The target is an isochorismatase-like domain-containing protein from Pseudomonadota: MIRGLEPGRKPALLISECQRGVIERGMTDFPGLADQVEERGMVPRIAALAQQFRAKGHPVIHLHVAHRPDYADLPKTSLIVARSIKNQRMRLGTAEADAVAALAPQASDILHSRTFSLLAFNGTDLDAMLRHRGIQTLVLAGVSTNIAINGLAVCGSDLGYQVVVAEDCTAGASAETHRFMVSNALPLYSTVTDSSAIMAQIEGA

The starting binder is a nanobody of 114 residues: QVQLVETGGGLVQPGGSLRLSCTASGFTFSEQDMTWYRQAPGKQRELVAVIFKNPSITNYTDSVRGRFTISRDNTKNMVYLQMNSLKPEDTAVYYCNVLGKKSWGQGTQVTVSS

Modelled complex:
Amino acid sequence: MIRGLEPGRKPALLISECQRGVIERGMTDFPGLADQVEERGMVPRIAALAQQFRAKGHPVIHLHVAHRPDYADLPKTSLIVARSIKNQRMRLGTAEADAVAALAPQASDILHSRTFSLLAFNGTDLDAMLRHRGIQTLVLAGVSTNIAINGLAVCGSDLGYQVVVAEDCTAGASAETHRFMVSNALPLYSTVTDSSAIMAQIEGA
Amino acid sequence: QVQLVETGGGLVQPGGSLRLSCTASGFTFSEQDMTWYRQAPGKQRELVAVIFKNPSITNYTDSVRGRFTISRDNTKNMVYLQMNSLKPEDTAVYYCNVLGKKSWGQGTQVTVSS
């Protein structure tokens, strides 16, 4: 029995930033991350998990970043932001902002797009949307284990959600970074498990 | 040393069926998620199907869903792909693999032609 996925719980799958400009080899600014995404088989595992959530009637929510072309709302406080502006990355309407083909949002999915922030809860309607839908459990997939996934886990836990990390559906820029987070940080405020165990346990809505 | 040997390809008419087999060795087969990929001429290799170590859990690319069935036999270290209602668009070299690994066998050619 996975904590947060007990009978009667209402989960949503949150797929963080599986976008061409973030994880697709040849388009990403983060080649180490793209390597890990491939080596871990992350994208096919997310696709299977998402299909099971759809089949069981649970929300699949794509958490995307698509910056304003002028970057006017970006806080110039970090290396990641500076690089995005310098290299004109992830702009709204560009191929970089699109989901990778294997994880293209389907008709029943929710595309939650934001113009900034490493944390999808920050400055967005994500929490309100989850509350309105009665969601009690966040199942996290996507990238990166140590940044957006960790931020979602900490923030979600603080907001009163149960958080479940599908660790074989996440990746960081290196195997060491990912292993550190799943062993030392994420278990403190979430349940860390694999996608097979999640799919075996989730119930129909 | 991971070894993957694909068999069962051939020439078939549209609407026909083929069953592909993959013999795997050099790793603990029952603990791995297994895949079929395909590569058409001039195209990149694409995922077709995945079967998890829990074999009741499978997934397919949309273009083959409902027509192809992936299965496994952990006692024989075998993975299968039953392909029904074949279309010319299914023409490709088919490869099996462990999910996330880049150790490719020679593949097996499937040609769907009238």

The site is largely helical, with a nonpolar stretch formed by target Pro44, Ala47, Ala48 and Met199, and charged residues including Arg25, Asp35, Glu38 and Arg45. Both chains are numbered sequentially, without an antibody scheme. All structures and binding effects described here are computed rather than measured.

The starting nanobody rests framework Leu47 on target Pro44. From CDR2, Phe52 and Ile57 meet target Met199, and Asn59 lies against Ala48 and Gln51. Binder Asp33 in CDR1 forms a salt bridge with target Arg45, while from CDR3, Leu99 covers target Gly41, Pro44 and Arg45, and Lys102 pairs with Glu38. Each mutant is made from, and compared with, the best design so far, called the working design.

## Mutant 1

With Lys53Tyr in CDR2 and Gly100Arg in CDR3, the nanobody is predicted to bind far worse and has no reliable pose. Lys53 only grazes target Asp194, and Gly100 skirts target residues 38 to 41. Arginine may not fit where glycine does, but the two substitutions cannot be separated.

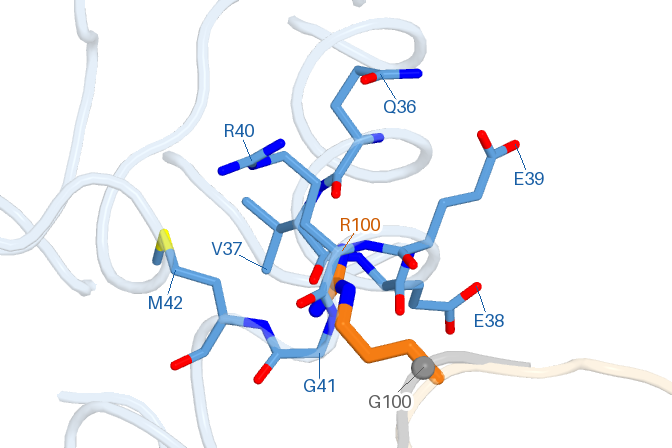
Gly100Arg overlaid on the earlier pose near target Glu38 to Gly41, with the old side chain gray, the new one orange and target residues blue. The close-ups each come from a single predicted structure, whose polar contacts are dashed; the text follows the consensus of the predictions, so the two can differ.

## Mutant 2

Asn59Tyr and Leu99Ile together improve the modelled interface. Tyrosine gives up a hydrogen bond to the backbone of target Ala47 but lies across Ala47, Ala48 and Gln51, plausibly covering the small alanines more fully. Ile99 keeps target Pro44 and Arg45 and loses Gly41. New hydrogen bonds also link the backbone of binder Tyr60 to target Gln51, and binder Asp62 to target Gln106. The pair shares the credit and enters the working design.

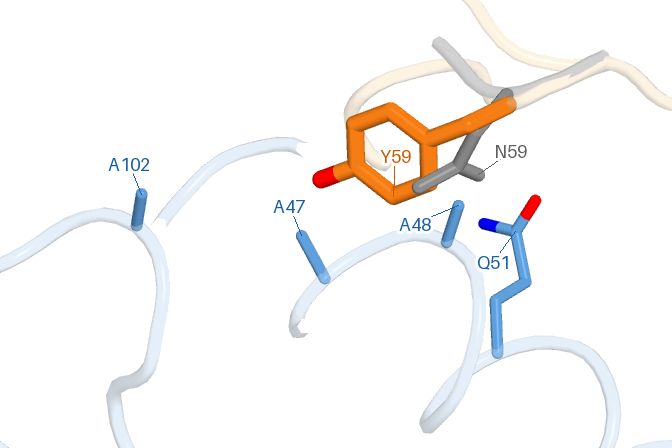
Asn59Tyr beside target Ala47, Ala48 and Gln51.

## Mutant 3

Tyr59Arg is predicted to be severely damaging, leaving no dependable placement. Tyrosine covers target Ala47, Ala48 and Gln51, none of which offers an opposite charge, so burying arginine there is probably costly.

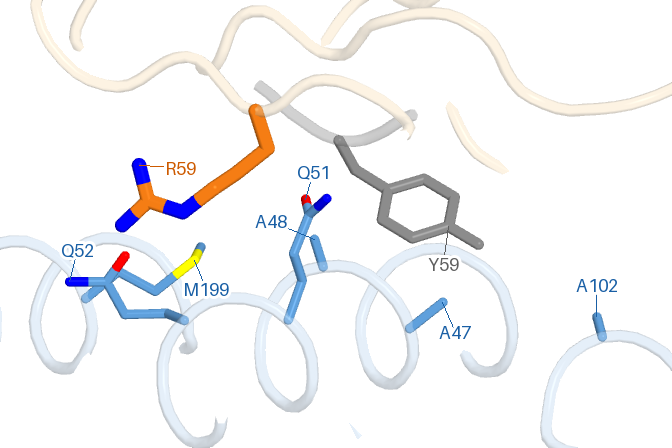
Tyr59Arg beside target Ala47, Ala48, Gln51 and Gln52.

## Mutant 4

The combination of Tyr59Ser and Lys102Leu ranks far worse, and its pose is uncertain. Serine is probably too short to cover the target alanines. Leucine cannot form the salt bridge that Lys102 makes in the working design, now with target Asp35. Either loss could matter.

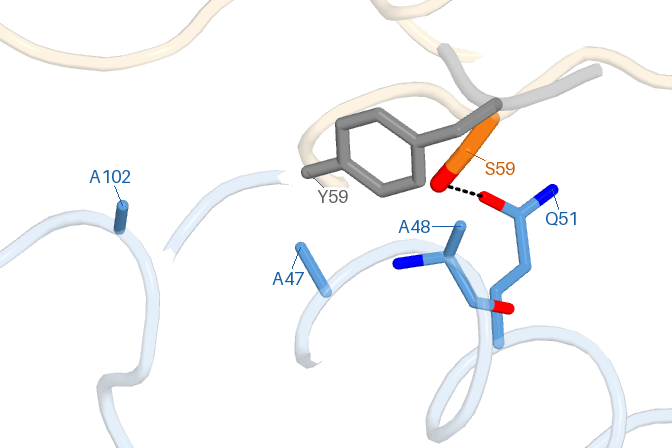
Tyr59Ser near target Ala47, Ala48 and Gln51.

## Mutant 5

Ile57Ser with Lys102Ser is less likely to bind, by the model. The nanobody still docks, but Ser57 only brushes target Met199, against which isoleucine packs. Ser102 loses the salt bridge to target Asp35 and scarcely reaches Glu38. Both serines appear too short, although their separate costs are unknown.

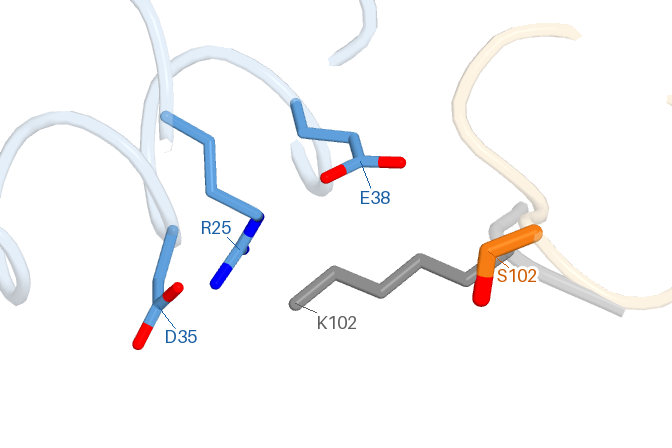
Lys102Ser near target Arg25, Asp35 and Glu38.

## Mutant 6

Under Phe52Leu and Tyr59Ile, the modelled interface deteriorates sharply and no clear pose remains. The original rings flank target Ala48, with Phe52 also reaching Met199. The replacements are hydrophobic but smaller, which suggests that size or shape matters at one or both positions.

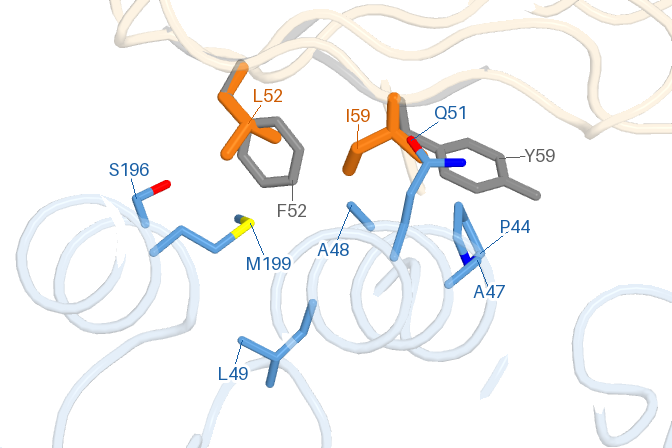
Tyr59Ile and Phe52Leu overlaid on the earlier pose around target Ala48, Gln51 and Met199.

## Mutant 7

Ile99Tyr alone is predicted to bind far worse, and the model cannot place it reliably. Isoleucine fits against target Pro44 and Arg45, where a long, rigid ring probably lacks room.

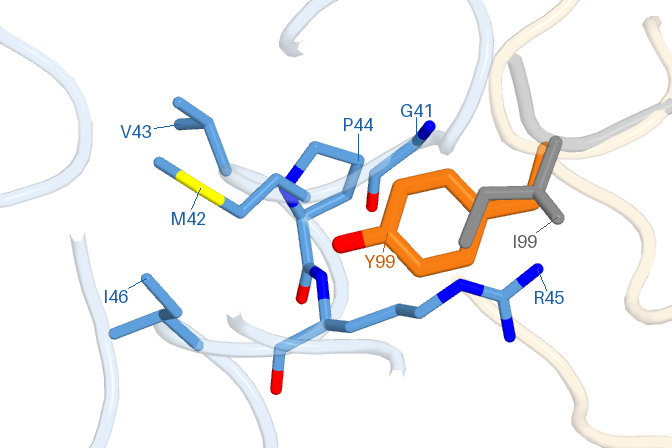
Ile99Tyr overlaid on the earlier pose near target Gly41, Pro44 and Arg45.

## Mutant 8

Pairing Ile57Val with Tyr59Gln makes binding much less likely, by the model, and leaves the pose unresolved. Valine shortens the side chain facing target Met199, while glutamine replaces the ring over the target alanines with a flexible, polar group. Neither effect is isolated.

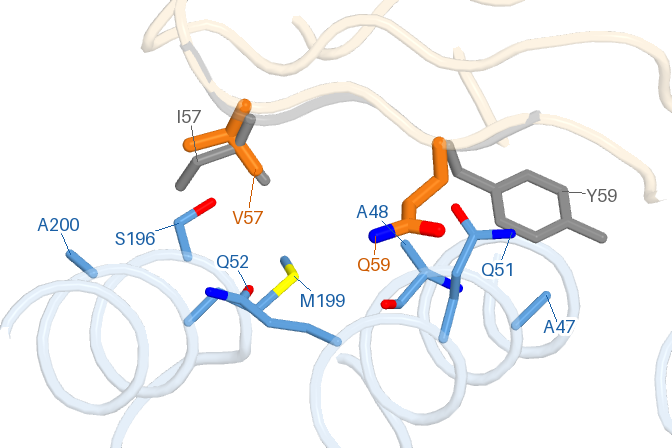
Tyr59Gln and Ile57Val overlaid on the earlier pose near target Ala48, Gln51 and Met199.

## Mutant 9

The mutant carrying Ile57Leu and Ile99Tyr ranks far worse, with no settled pose. Tyr99 alone has the same effect, so little can be learned about leucine opposite target Met199.

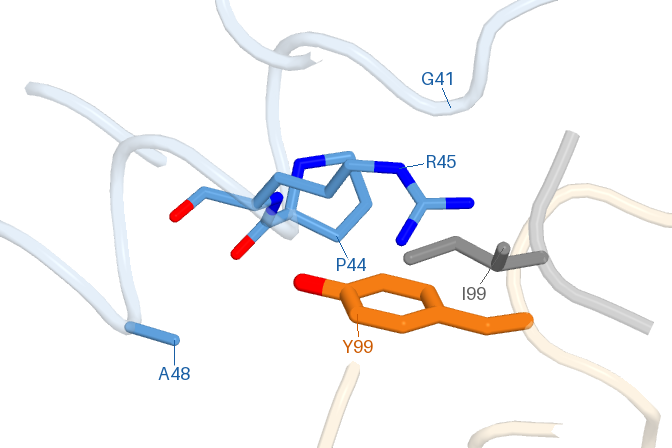
Ile99Tyr near target Gly41, Pro44 and Arg45.

## Mutant 10

Phe52Trp, Tyr59Phe and Ile99Val are jointly predicted to be very damaging, and docking becomes unreliable. They enlarge the ring against target Ala48 and Met199, remove a hydroxyl near Gln51 and trim the side chain on Pro44. Each is conservative, and the earlier contacts do not reveal which is responsible.

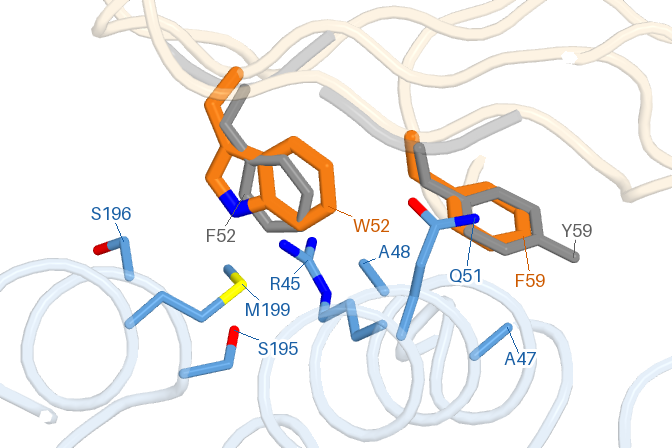
Phe52Trp and Tyr59Phe near target Ala48, Gln51 and Met199.

## Mutant 11

Tyr59Asn with Ile99Trp is predicted to bind much worse and yields no credible pose. The starting design docks with Asn59, so suspicion falls mainly on tryptophan, which may crowd target Pro44 and Arg45 as tyrosine seems to.

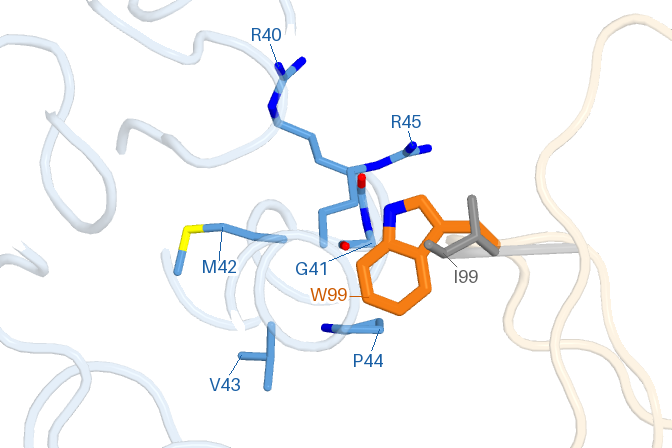
Ile99Trp overlaid on the earlier pose near target Gly41, Pro44 and Arg45.

## Mutant 12

The modelled interface deteriorates greatly with Tyr59His and Ile99Val, and the pose is ill defined. Histidine is a smaller, more polar cover for the target alanines, and valine may underfill the space at target Pro44. Val99 also appears in mutant 10, but never alone.

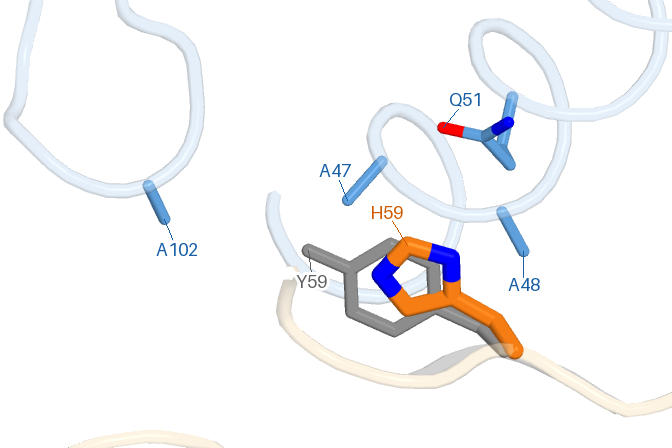
Tyr59His near target Ala47, Ala48 and Gln51.

## Mutant 13

Phe52Thr ranks worse, although the nanobody stays docked. Phenylalanine bridges target Ala48 and Met199, whereas threonine hardly reaches either. This single substitution suggests that filling the space between them contributes to predicted binding.

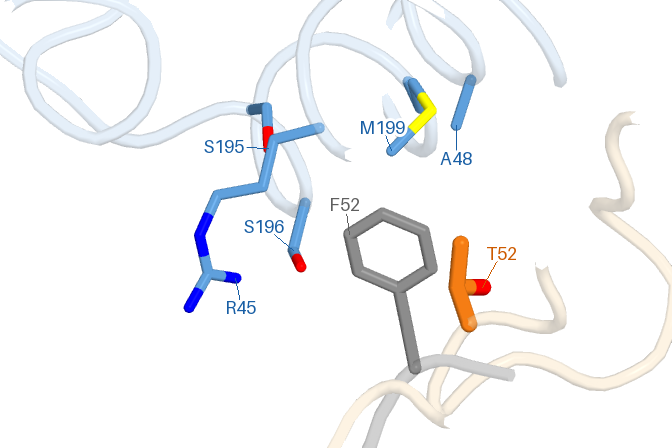
Phe52Thr near target Arg45, Ala48 and Met199.

## Mutant 14

With Val50Arg in CDR2, Tyr59Trp and Ile99Tyr, the nanobody is far less likely to bind, by the model, and lacks a trustworthy pose. Arginine introduces bulk and charge where valine lightly touches target Pro44, but Tyr99 could by itself explain the result. Arg50 and Trp59 therefore cannot be judged.

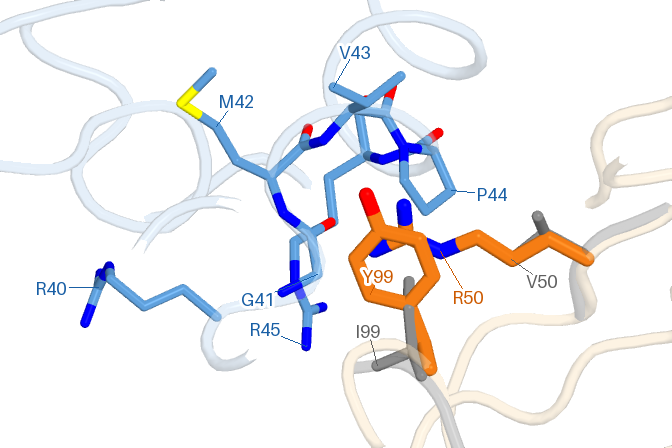
Ile99Tyr and Val50Arg overlaid on the earlier pose near target Pro44 and Arg45.

## Mutant 15

Glu31Lys, Gln32Glu and Tyr59Met are together predicted to be advantageous. Methionine retains the contacts with target Ala47, Ala48 and Gln51, so a ring is not required, and a flexible nonpolar chain may conform well to this surface. Binder positions 31 and 32, in CDR1, make no lasting target contact before or after. The contacts thus leave the gain unexplained, and all three substitutions pass into the working design.

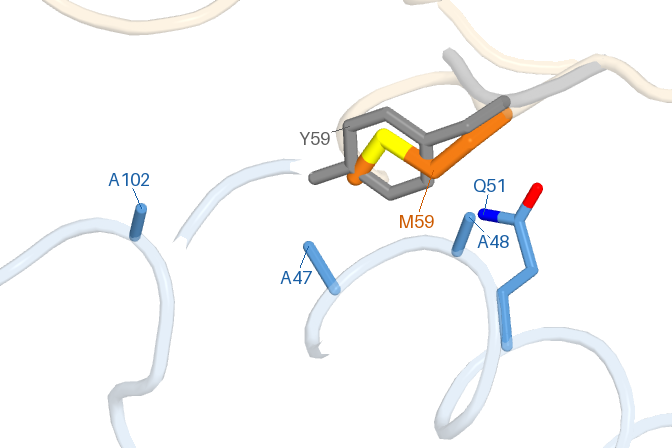
Tyr59Met beside target Ala47, Ala48 and Gln51.

## Mutant 16

Asp33Ser combined with Gly100Tyr ranks far worse, and no convincing pose is found. Serine removes the charge that pairs with target Arg45, while tyrosine adds a ring where glycine passes close to target Glu38, Glu39 and Gly41. Lost pairing and crowding are both plausible causes.

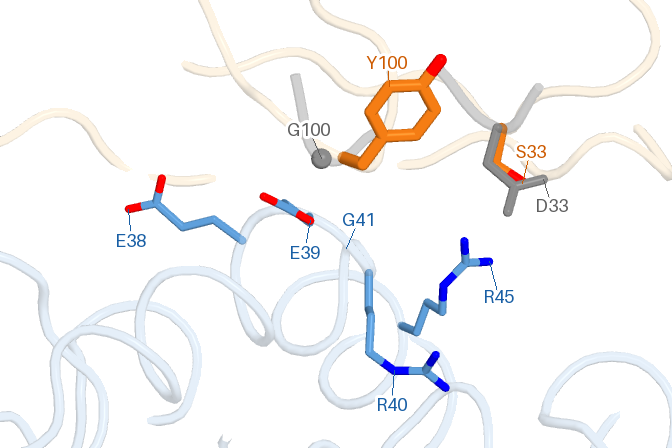
Gly100Tyr and Asp33Ser near target Glu38, Gly41 and Arg45.

## Mutant 17

Asp33Pro, Gly100Glu and Lys102Glu leave the nanobody predicted to bind far worse, without a secure placement. Proline removes the salt bridge to target Arg45 and constrains the backbone. Glu102 might suit nearby target Arg25, but both new glutamates could be repelled by target Glu38 and its acidic neighbors.

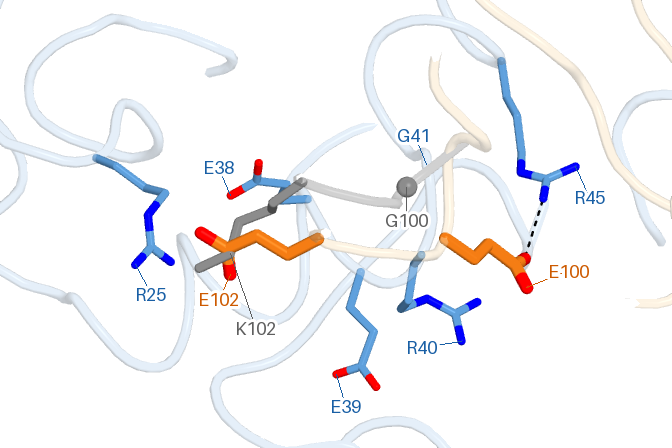
Gly100Glu and Lys102Glu near target Arg25, Glu38 and Glu39.

## Mutant 18

Lys102Arg is predicted to bind better. In the working design, Lys102 no longer forms a salt bridge and merely sits near the like-charged target Arg25. Arginine remains near Arg25 but lies against target Glu38 and pairs with it, probably helped by its longer reach and broad guanidinium group. The substitution is retained.

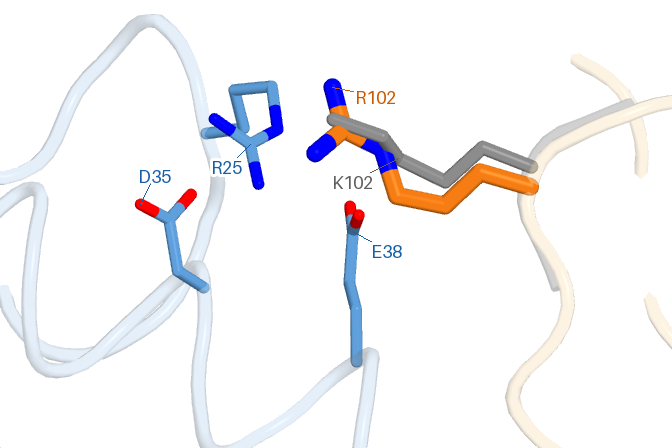
Lys102Arg among target Arg25, Asp35 and Glu38.

## The resulting design

Mutant 18 is the best design overall and ranks far better than the start, with a confidently modelled interface. It carries Glu31Lys, Gln32Glu, Asn59Met, Leu99Ile and Lys102Arg: QVQLVETGGGLVQPGGSLRLSCTASGFTFSKEDMTWYRQAPGKQRELVAVIFKNPSITMYTDSVRGRFTISRDNTKNMVYLQMNSLKPEDTAVYYCNVIGKRSWGQGTQVTVSS

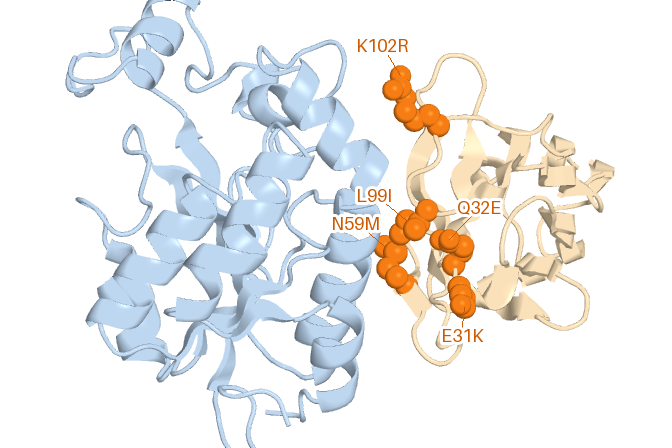
The final complex, with the target pale blue, the binder pale orange and side chains that differ from the start as orange spheres.

The predictions favor a close-fitting nonpolar center. Binder position 52 suits phenylalanine against target Ala48 and Met199, with Ile57 alongside. Position 59 suits methionine or tyrosine over target Ala47, Ala48 and Gln51. Position 99 suits isoleucine, which joins Leu47 and Val50 around target Pro44.

Around this center, the favored design pairs binder Asp33 with target Arg45 and binder Arg102 with target Glu38, while the binder's Tyr60 backbone and Asp62 hydrogen-bond to target Gln51 and Gln106.

Single substitutions argue against arginine at binder position 59, tyrosine at 99 and threonine at 52. On the weaker evidence of combined substitutions, the predictions also discourage shortening Ile57, replacing Asp33 or Gly100, changing the size of Ile99, and removing the positive charge at 102.